Point mutations in a minibinder against Tolumonas chorismate-pyruvate lyase

The starting design was a 65-residue minibinder modelled against chorismate-pyruvate lyase from Tolumonas, with its third strand lying along a strand of the target. Nothing described here was made or assayed, and all structures and effects on binding are computed predictions.

Target sequence: MSKVNHGSLSTLTPQGRLLPYTGHLDALCWSSAAALPLKKAQTDWLLFSGSLTARLQQHTDALSLQLLTSGWQPDEQIPGRLVRQVLLSDGQHPWIWGLTQVDASQLQQEADLLHWSAQPLGVLLFAEEQASVRQFEIADFAASAEFCSMLPQWGCSVRRPLWGRRSVLQFRSCRLLLTEVFLPEHPMYGV

Starting design: MITLTLKTPDGTGEATLIPVRDDDGRVTEFLPLIIRPFKGSLLTEALIDEAERRAREELAEYRRQ

Backbone model:
């Protein structure tokens, strides 16, 4: 281990990195918000179409970003798809697990992969500000034992239900598939 | 791990970088593990981009060694 300044290593890999989620999402039951028993505050957060990062920073002055996967690398099980995972955290409490995917139907040629993989992380994470219309599907991630097994490893408590949303975001010439899980410590679950 | 101070026109913060190694133990990239703005600054697009730029610089410096 090289020279290091860090707090706790108990939640990190031997390399000092939190593990990403590597399971499937298509087995979850995705539905409209209207079909789910959401509280008012939960509906307000889950259907918010603006910059989630900007809104989170109205609730904390300590928002930080943790990368779970390196850059835009293909998922080994889904050739031609680029993925990136992050945690947005208030101090040591993760609030959002975020997944950005480039829609595989748009990756017809190697040149498209190379061009898209060169996009800076910050540009892609804030692309939400340019969206004109968003449609959200919601799922209860507590139904996935595989996903829930990650929660302790990320320093999260366990919760049921555990709400996540997905949407397609048009960004320049491409459609981004965004998936965001509102983790148990997120303020929408509070009183 | 390497901790770096980030300076951008929009604000300041720190990045914690971690080396990613291949099977031979050679560093193949530095990954921004944590990007944290300092008090008075926000997590912005510019701060994240600067962390990634600094990570690439660390890899280039490593390769020159």
């Amino acid at each position: 281990m090289s020279k290091v300044n860090h707090g706790s290593l108990s939640t990190l890999t031997p390399q000092g990195r939190l593990l990403p989620y590597t399971g499937h999402l298509d087995a979850l039951c995705w539905s409209s918000a209207a079909a789910l028993p959401l509280k008012k505050a939960q509906t307000d957060w889950l259907l918010f179409s603006g910059s989630l990062t900007a809104r989170l920073q109205q609730h904390t002055d300590a928002l930080s970003l943790q990368l779970l996967t390196s850059g835009w690398q293909p998922d080994e099980q889904i050739p031609g798809r680029l993925v990136r995972q992050v945690l947005l955290s208030d101090g040591q409490h993760p609030w959002i697990w975020g997944l950005t995917q480039v829609d595989a139907s748009q990756l017809q040629q190697e040149a498209d992969l190379l061009h898209w993989s060169a996009q800076p992380l910050g540009v892609l994470l804030f692309a939400e500000e340019q969206a004109s219309v968003r449609q959200f599907e919601i799922a209860d991630f507590a139904a996935s034992a595989e996903f829930c097994s990650m929660l302790p490893q990320w320093g999260c408590s366990v919760r049921r239900p555990l709400w996540g949303r997905r949407s397609v975001l048009q960004f320049r010439s491409c459609r981004l598939l965004l998936t965001e899980v509102f983790l148990p410590e997120h303020p929408m679950y509070g009183v | 791990m390497i901790t770096l101070t980030l300076k951008t026109p929009d604000g300041t913060g720190e990045a914690t970088l971690i080396p990613v190694r291949d099977d031979d133990g050679r560093v193949t990239e530095f990954l921004p593990l944590i990007i944290r703005p300092f008090k008075g600054s926000l997590l912005t697009e510019a701060l994240i981009d600067e962390a990634e730029r600094r990570a690439r610089e660390e890899l280039a410096e490593y390769r020159r060694q």

Binder L33 and I35 formed backbone hydrogen bonds with target L67 and L65, respectively. In the following loop, binder L42 and L43 met target Q57, with L43 also resting on L63 and L65. From the binder's first helix, E45 and I48 lay against the short target helix spanning L121 to F126, and E52 formed a salt bridge with target R84. Each round applied mutations to the working design, the best binder up to that point, and was judged against it.

Round 1 introduced E52M, with no appreciable predicted consequence for complex formation. The glutamate had paired with target R84, packed against L121 and hydrogen bonded to its backbone. The uncharged methionine made no lasting contact, while binder I18 gained packing against target R17. The glutamate's contacts may have contributed little in this pose, or their loss may have been offset. The starting design was retained.

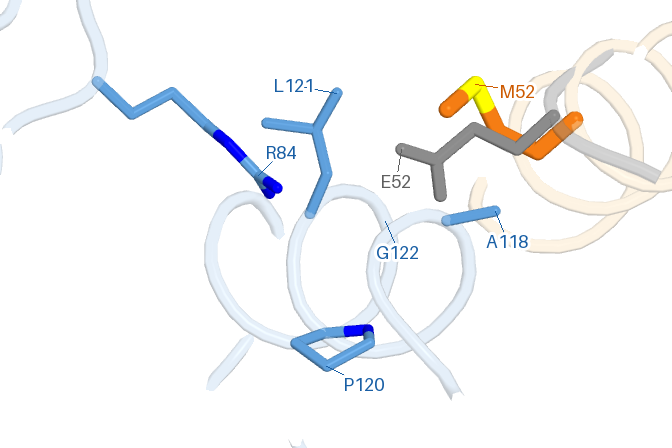
E52M near target R84, L121 and G122, with the old side chain gray, the new one orange and target residues blue. These views use one predicted model apiece and draw its polar contacts as dashes; the description keeps to bonds found in a majority of the models.

When I35L+R36N was applied in round 2, binding was predicted to weaken. Binder I35 had paired with and packed against target L65, and R36 had rested on target S64. The variant could not be placed with confidence. Beta-branched isoleucine favors strand geometry more than leucine or asparagine does, so the pairing may have been disturbed, but the mutations were not separated. Both were dropped.

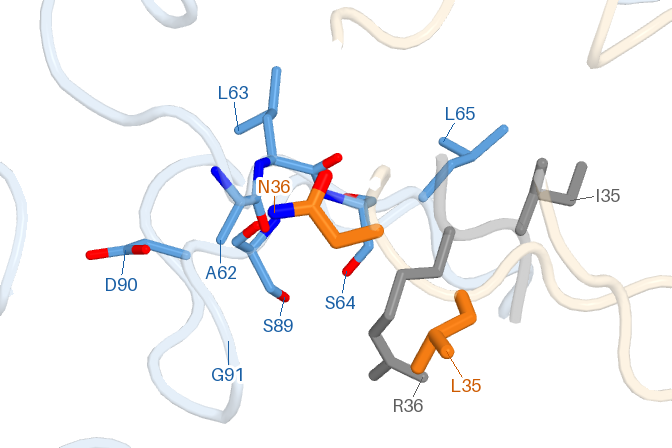
I35L+R36N laid onto the earlier pose, beside target L63, S64 and L65.

For L31S+L43W+E52Y in round 3, the computed verdict on binding was strongly unfavorable. Binder L31 had covered target R17, L67 and S70, L43 had fitted against L63 and L65, and E52 had paired with R84. No reliable pose emerged. Lost hydrophobic surface at position 31 and crowding by the new aromatic rings were both plausible causes, and the variant was discarded.

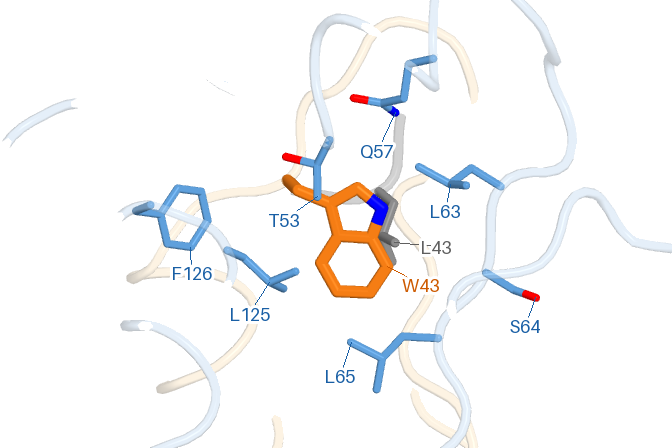
L43W among target T53, Q57, L63, L65 and F126.

With I34T in round 4, the binder appeared in the model to hold the target more tightly. Isoleucine had packed against target Q66, whereas threonine only grazed L65 and Q66, so added contact did not explain the gain. Threonine keeps the beta branching that suits a strand and may be a better neighbor for a polar glutamine. This variant became the working design.

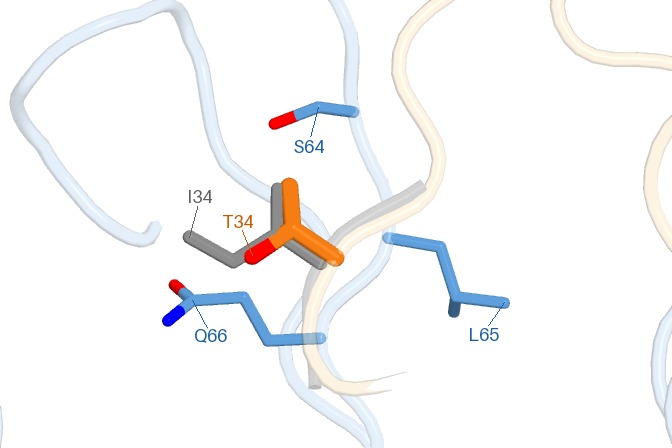
I34T beside target S64, L65 and Q66.

The predicted binding outlook for E29D+F30W in round 5 was positive. Binder E29, by then only brushing target S70, gave way to an aspartate with no persistent contact, and neither aromatic residue at position 30 engaged the target steadily. Binder I35 and I48 also lost their packing against target L65. The contacts offered no explanation for the improvement. Both mutations were carried forward.

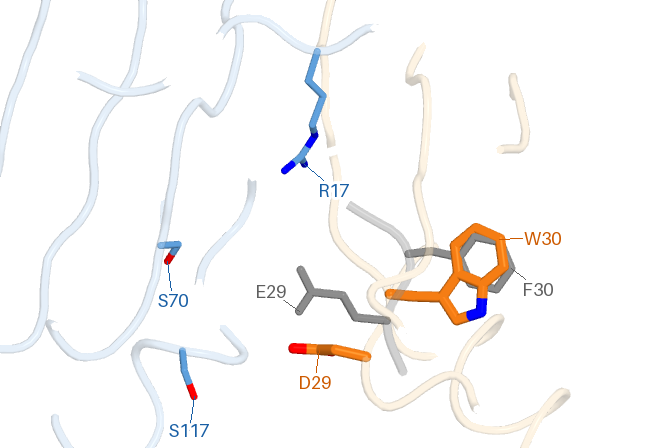
E29D+F30W with target R17, S70 and S117.

In round 6, the modelled interaction between the target and the L31A variant suffered. Leucine on the binder's third strand had packed against target L67, which alanine scarcely reached. In this pose, the shorter side chain probably left a useful hydrophobic contact unfilled. The working design kept its leucine.

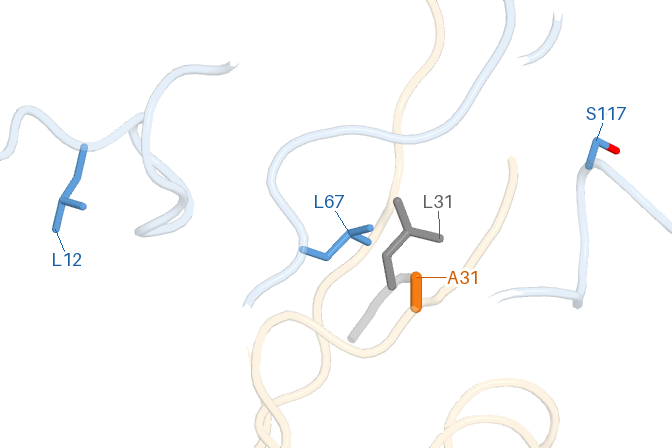
L31A near target L12, L67 and S117.

Round 7 introduced D49G+R56A, and the predicted consequence for complex formation was a loss. Binder D49 had lightly touched target G122, and after a shift in pose the glycine lightly touched A118. Position 56 had no steady contact in either form. Both sites lay in the binder's helix, which a flexible glycine might have destabilized. Neither mutation was kept.

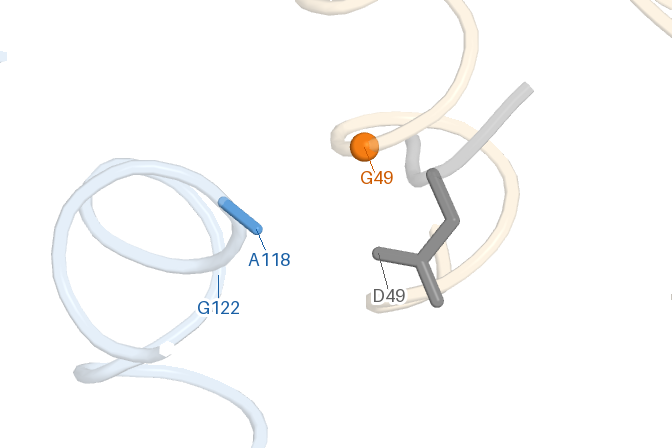
D49G near target A118 and G122.

When D22A+L42E was applied in round 8, binding was expected to weaken sharply. Binder position 22 lost a marginal contact with target G7, and I18 no longer packed against target R17. Glutamate at position 42 still lay against target Q57, as leucine had. Placing a charge on this interface loop may have been costly, although the contacts alone did not account for so large a decline. The pair was rejected.

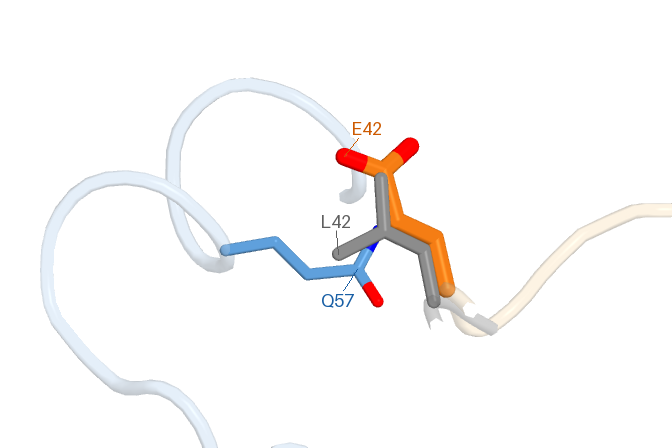
L42E beside target Q57.

For I18D+I35R in round 9, the predicted verdict was strongly unfavorable. Binder I18, on the second strand, had packed against target P14 and R17, and I35 had paired with the backbone of L65. The variant had no dependable pose. Replacing hydrophobic strand residues with charged ones could have disrupted either the interface or the binder's own fold. The working design was unchanged.

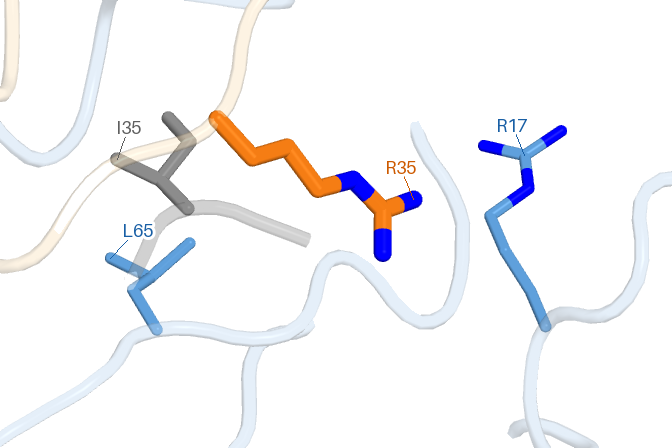
I35R with target R17 and L65.

With T44S in round 10, the binder was predicted to hold the target less tightly. Both threonine and serine at this loop position made only glancing contact with target F126, leaving the loss unexplained by contacts. The threonine methyl group may have helped to shape the loop leading into the helix, and threonine was retained.

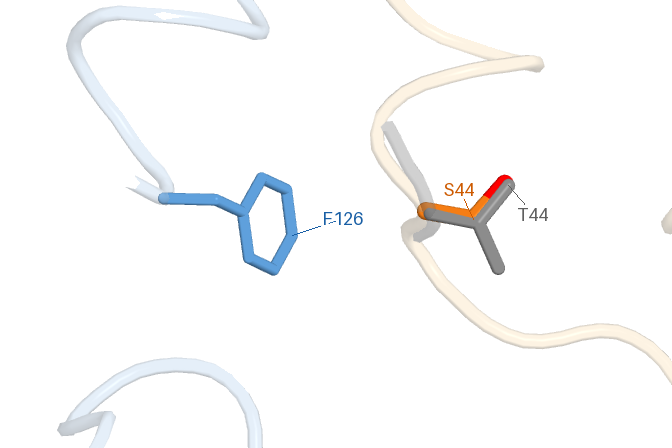
T44S beside target F126.

The computed binding outlook for L31E+E45W in round 11 was neutral. Binder position 31 traded packing against target L67 for a salt bridge with R17, along with packing and a hydrogen bond at S70. Tryptophan at position 45 touched G122 but lost the glutamate's contacts with V123 and F126. The pose shifted, bringing binder P32 onto target L67 and giving binder S41 and L43 backbone hydrogen bonds to target Q57 and T53. Gains and losses may have cancelled, and the variant was not adopted.

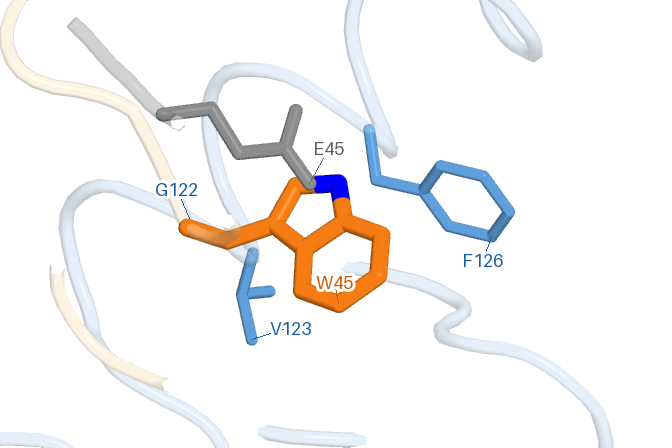
E45W against target G122, V123 and F126.

In round 12, the predicted interaction between the target and the V20F variant suffered. Valine on the binder's second strand had just reached target L12, whereas phenylalanine packed against R17. An aromatic ring can stack favorably on arginine, but here its bulk may have hindered the fit nearby. The mutation was dropped.

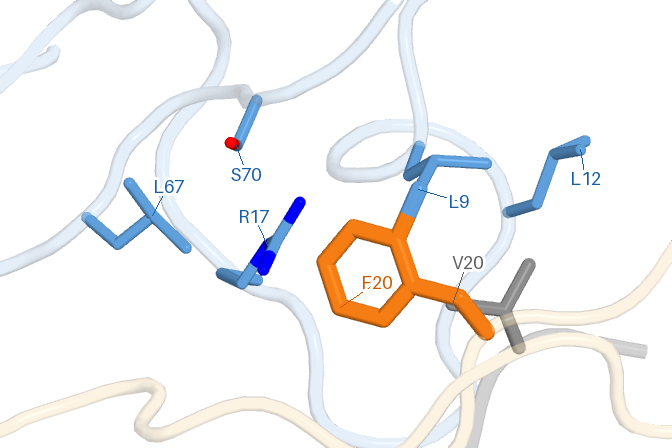
V20F near target L9, L12, R17 and L67.

Round 13 introduced L31F+E52R, with a large predicted loss in complex formation. Binder L31 had packed against target L67, while E52 had contacted P120 and L121 and hydrogen bonded to the L121 backbone. No trustworthy pose was obtained. Arginine reversed the charge at a site that had earlier paired with target R84, so repulsion was one possible cause and crowding by phenylalanine another. Neither change was kept.

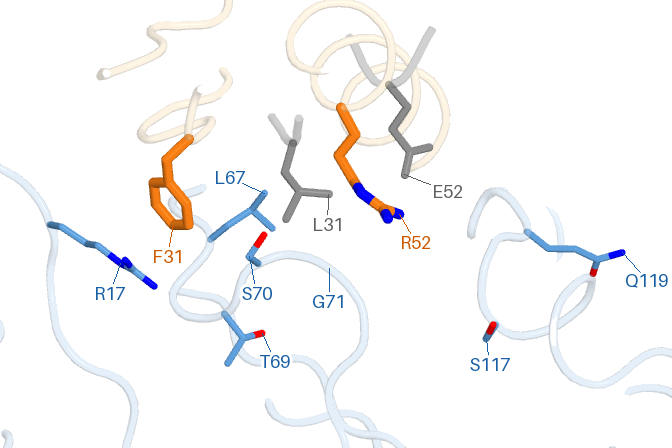
L31F+E52R with target R17, L67, S70 and Q119.

When V20A+D23E was applied in round 14, binding was predicted to strengthen. Position 20 exchanged a faint contact with target L12 for one with R17, and the longer acid at loop position 23 just reached target K3. The pose shifted: binder L33 gained packing against target L67, and D49 met target P120 and hydrogen bonded to the G122 backbone, while E52 left P120. The benefit may have come from this reseating, consistent with the cost of bulk at position 20 in round 12, although neither mutation was isolated. The variant became the working design.

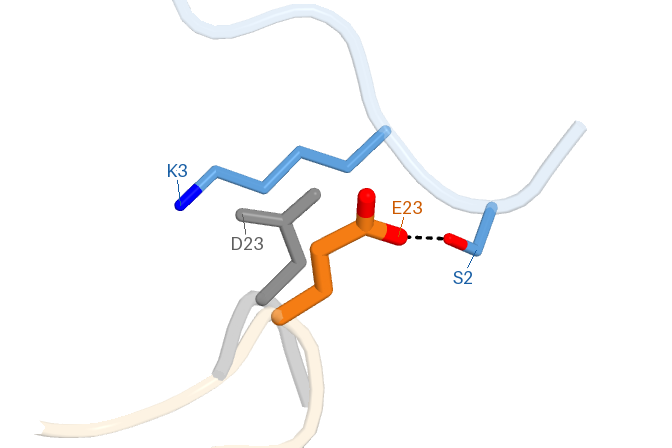
D23E near target S2 and K3, with the earlier binder laid onto the new pose.

For L31A+A46S+Y62L in round 15, the computed verdict was favorable. Binder L31 had lain along target L67 through S70, whereas alanine packed against R17. Serine at helix position 46 gained contact with target F126, and position 62 still made no steady contact. In the shifted pose, binder W30 packed against target L67 and hydrogen bonded to its backbone, and S41 bonded to target Q57. Binder L42, E45 and I48 lost packing against target Q57, V123 and L121, respectively. L31A alone had been detrimental in round 6, but here W30 may have taken over the leucine's role at L67. All three mutations were carried forward, with no one of them singled out.

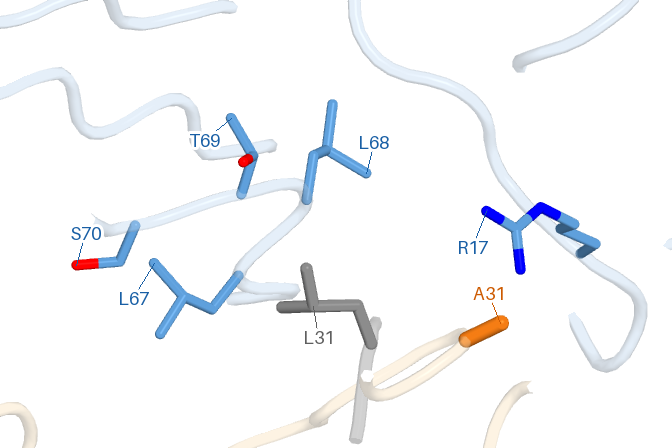
L31A beside target R17 and L67 through S70.

With E45L+D49W in round 16, the binder was predicted to hold the target much less tightly. Both acids had formed salt bridges with target R84. E45 had also packed against G122, L125 and F126, and D49 had touched P120 and bonded to the G122 backbone. Leucine kept only G122, and tryptophan lay against W116 and Q119. As the pose moved, binder L43, I48 and E52 lost contacts with target T53, L65 and S70, while binder D29 and L42 gained contacts with target S70 and Q57. Removing the charges that complemented R84 probably contributed, and the pair was rejected.

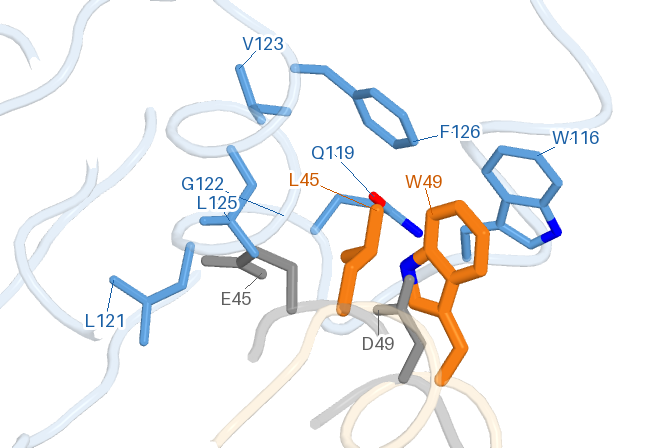
E45L+D49W with target W116, Q119, G122, L125 and F126.

The predicted binding outlook for E52Q in round 17 was negative. By this stage binder E52 packed against target L67 and hydrogen bonded to S70, and glutamine preserved only the packing. Binder W30 also lost its hold on target L67, and D49 its salt bridge with R84. The carboxylate seemed to support neighboring contacts in this pose, although it had been replaceable in round 1. Glutamate was retained.

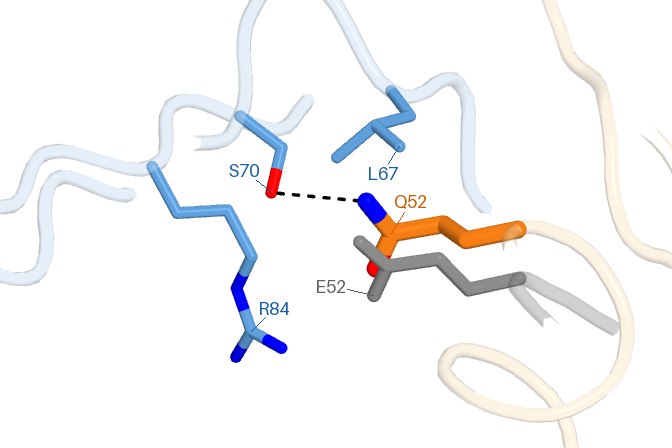
E52Q near target L67, S70 and R84.

In round 18, the modelled interaction between the target and the L33S+S46F variant suffered severely. Serine at position 33 kept the backbone bond to target L67 but lost the leucine's packing, and phenylalanine at position 46 met G122 and V123 instead of F126. The pose shifted, detaching binder W30 and A31 from target L67 and R17, while binder P32, I35 and F38 gained contacts with target R17, L65 and Q57. Strand pairing apparently could not compensate for lost hydrophobic cover, added bulk on the helix, or both. The variant was discarded.

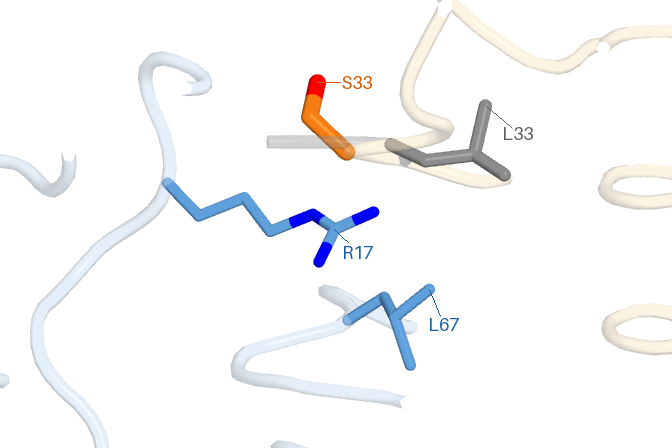
L33S beside target R17 and L67.

The best design overall was that of round 15, carrying V20A+D23E+E29D+F30W+L31A+I34T+A46S+Y62L. It had a confidently modelled interface and was predicted to bind far better than the starting design.

Final design: MITLTLKTPDGTGEATLIPARDEDGRVTDWAPLTIRPFKGSLLTESLIDEAERRAREELAELRRQ

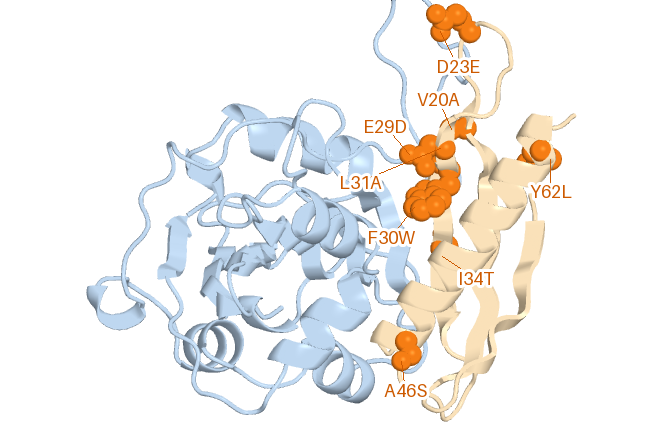
The final complex, with the target pale blue, the binder pale orange and side chains that differ from the start shown as orange spheres.

Overall, the predictions favored a binder strand paired through L33 and I35 with target L67 and L65, with threonine at position 34 beside target Q66. Hydrophobic cover of target L67 came from binder L33 and W30, and alanine at position 31 was favored only in the combination where W30 reached L67. In the loop, the preferred design kept leucine at positions 42 and 43 and threonine at 44, with L43 packed against target L63 to L65 and its backbone bonded to T53 and Q57. On the helix, the models favored acids at positions 45 and 49 facing target R84, glutamate at 52 bonded to target S70, a small residue at 46 against target F126, and I48 against target L65.

The predictions argued against V20F, T44S and, in the final pose, E52Q, each examined alone. Evidence from combined mutations, and therefore less certain, also weighed against replacing I35, shortening L33, placing charges at positions 18 or 42, adding large rings at 43, 46 or 49, and introducing glycine into the helix. Because the pose moved between rounds, these preferences applied most directly to the design in which each was observed.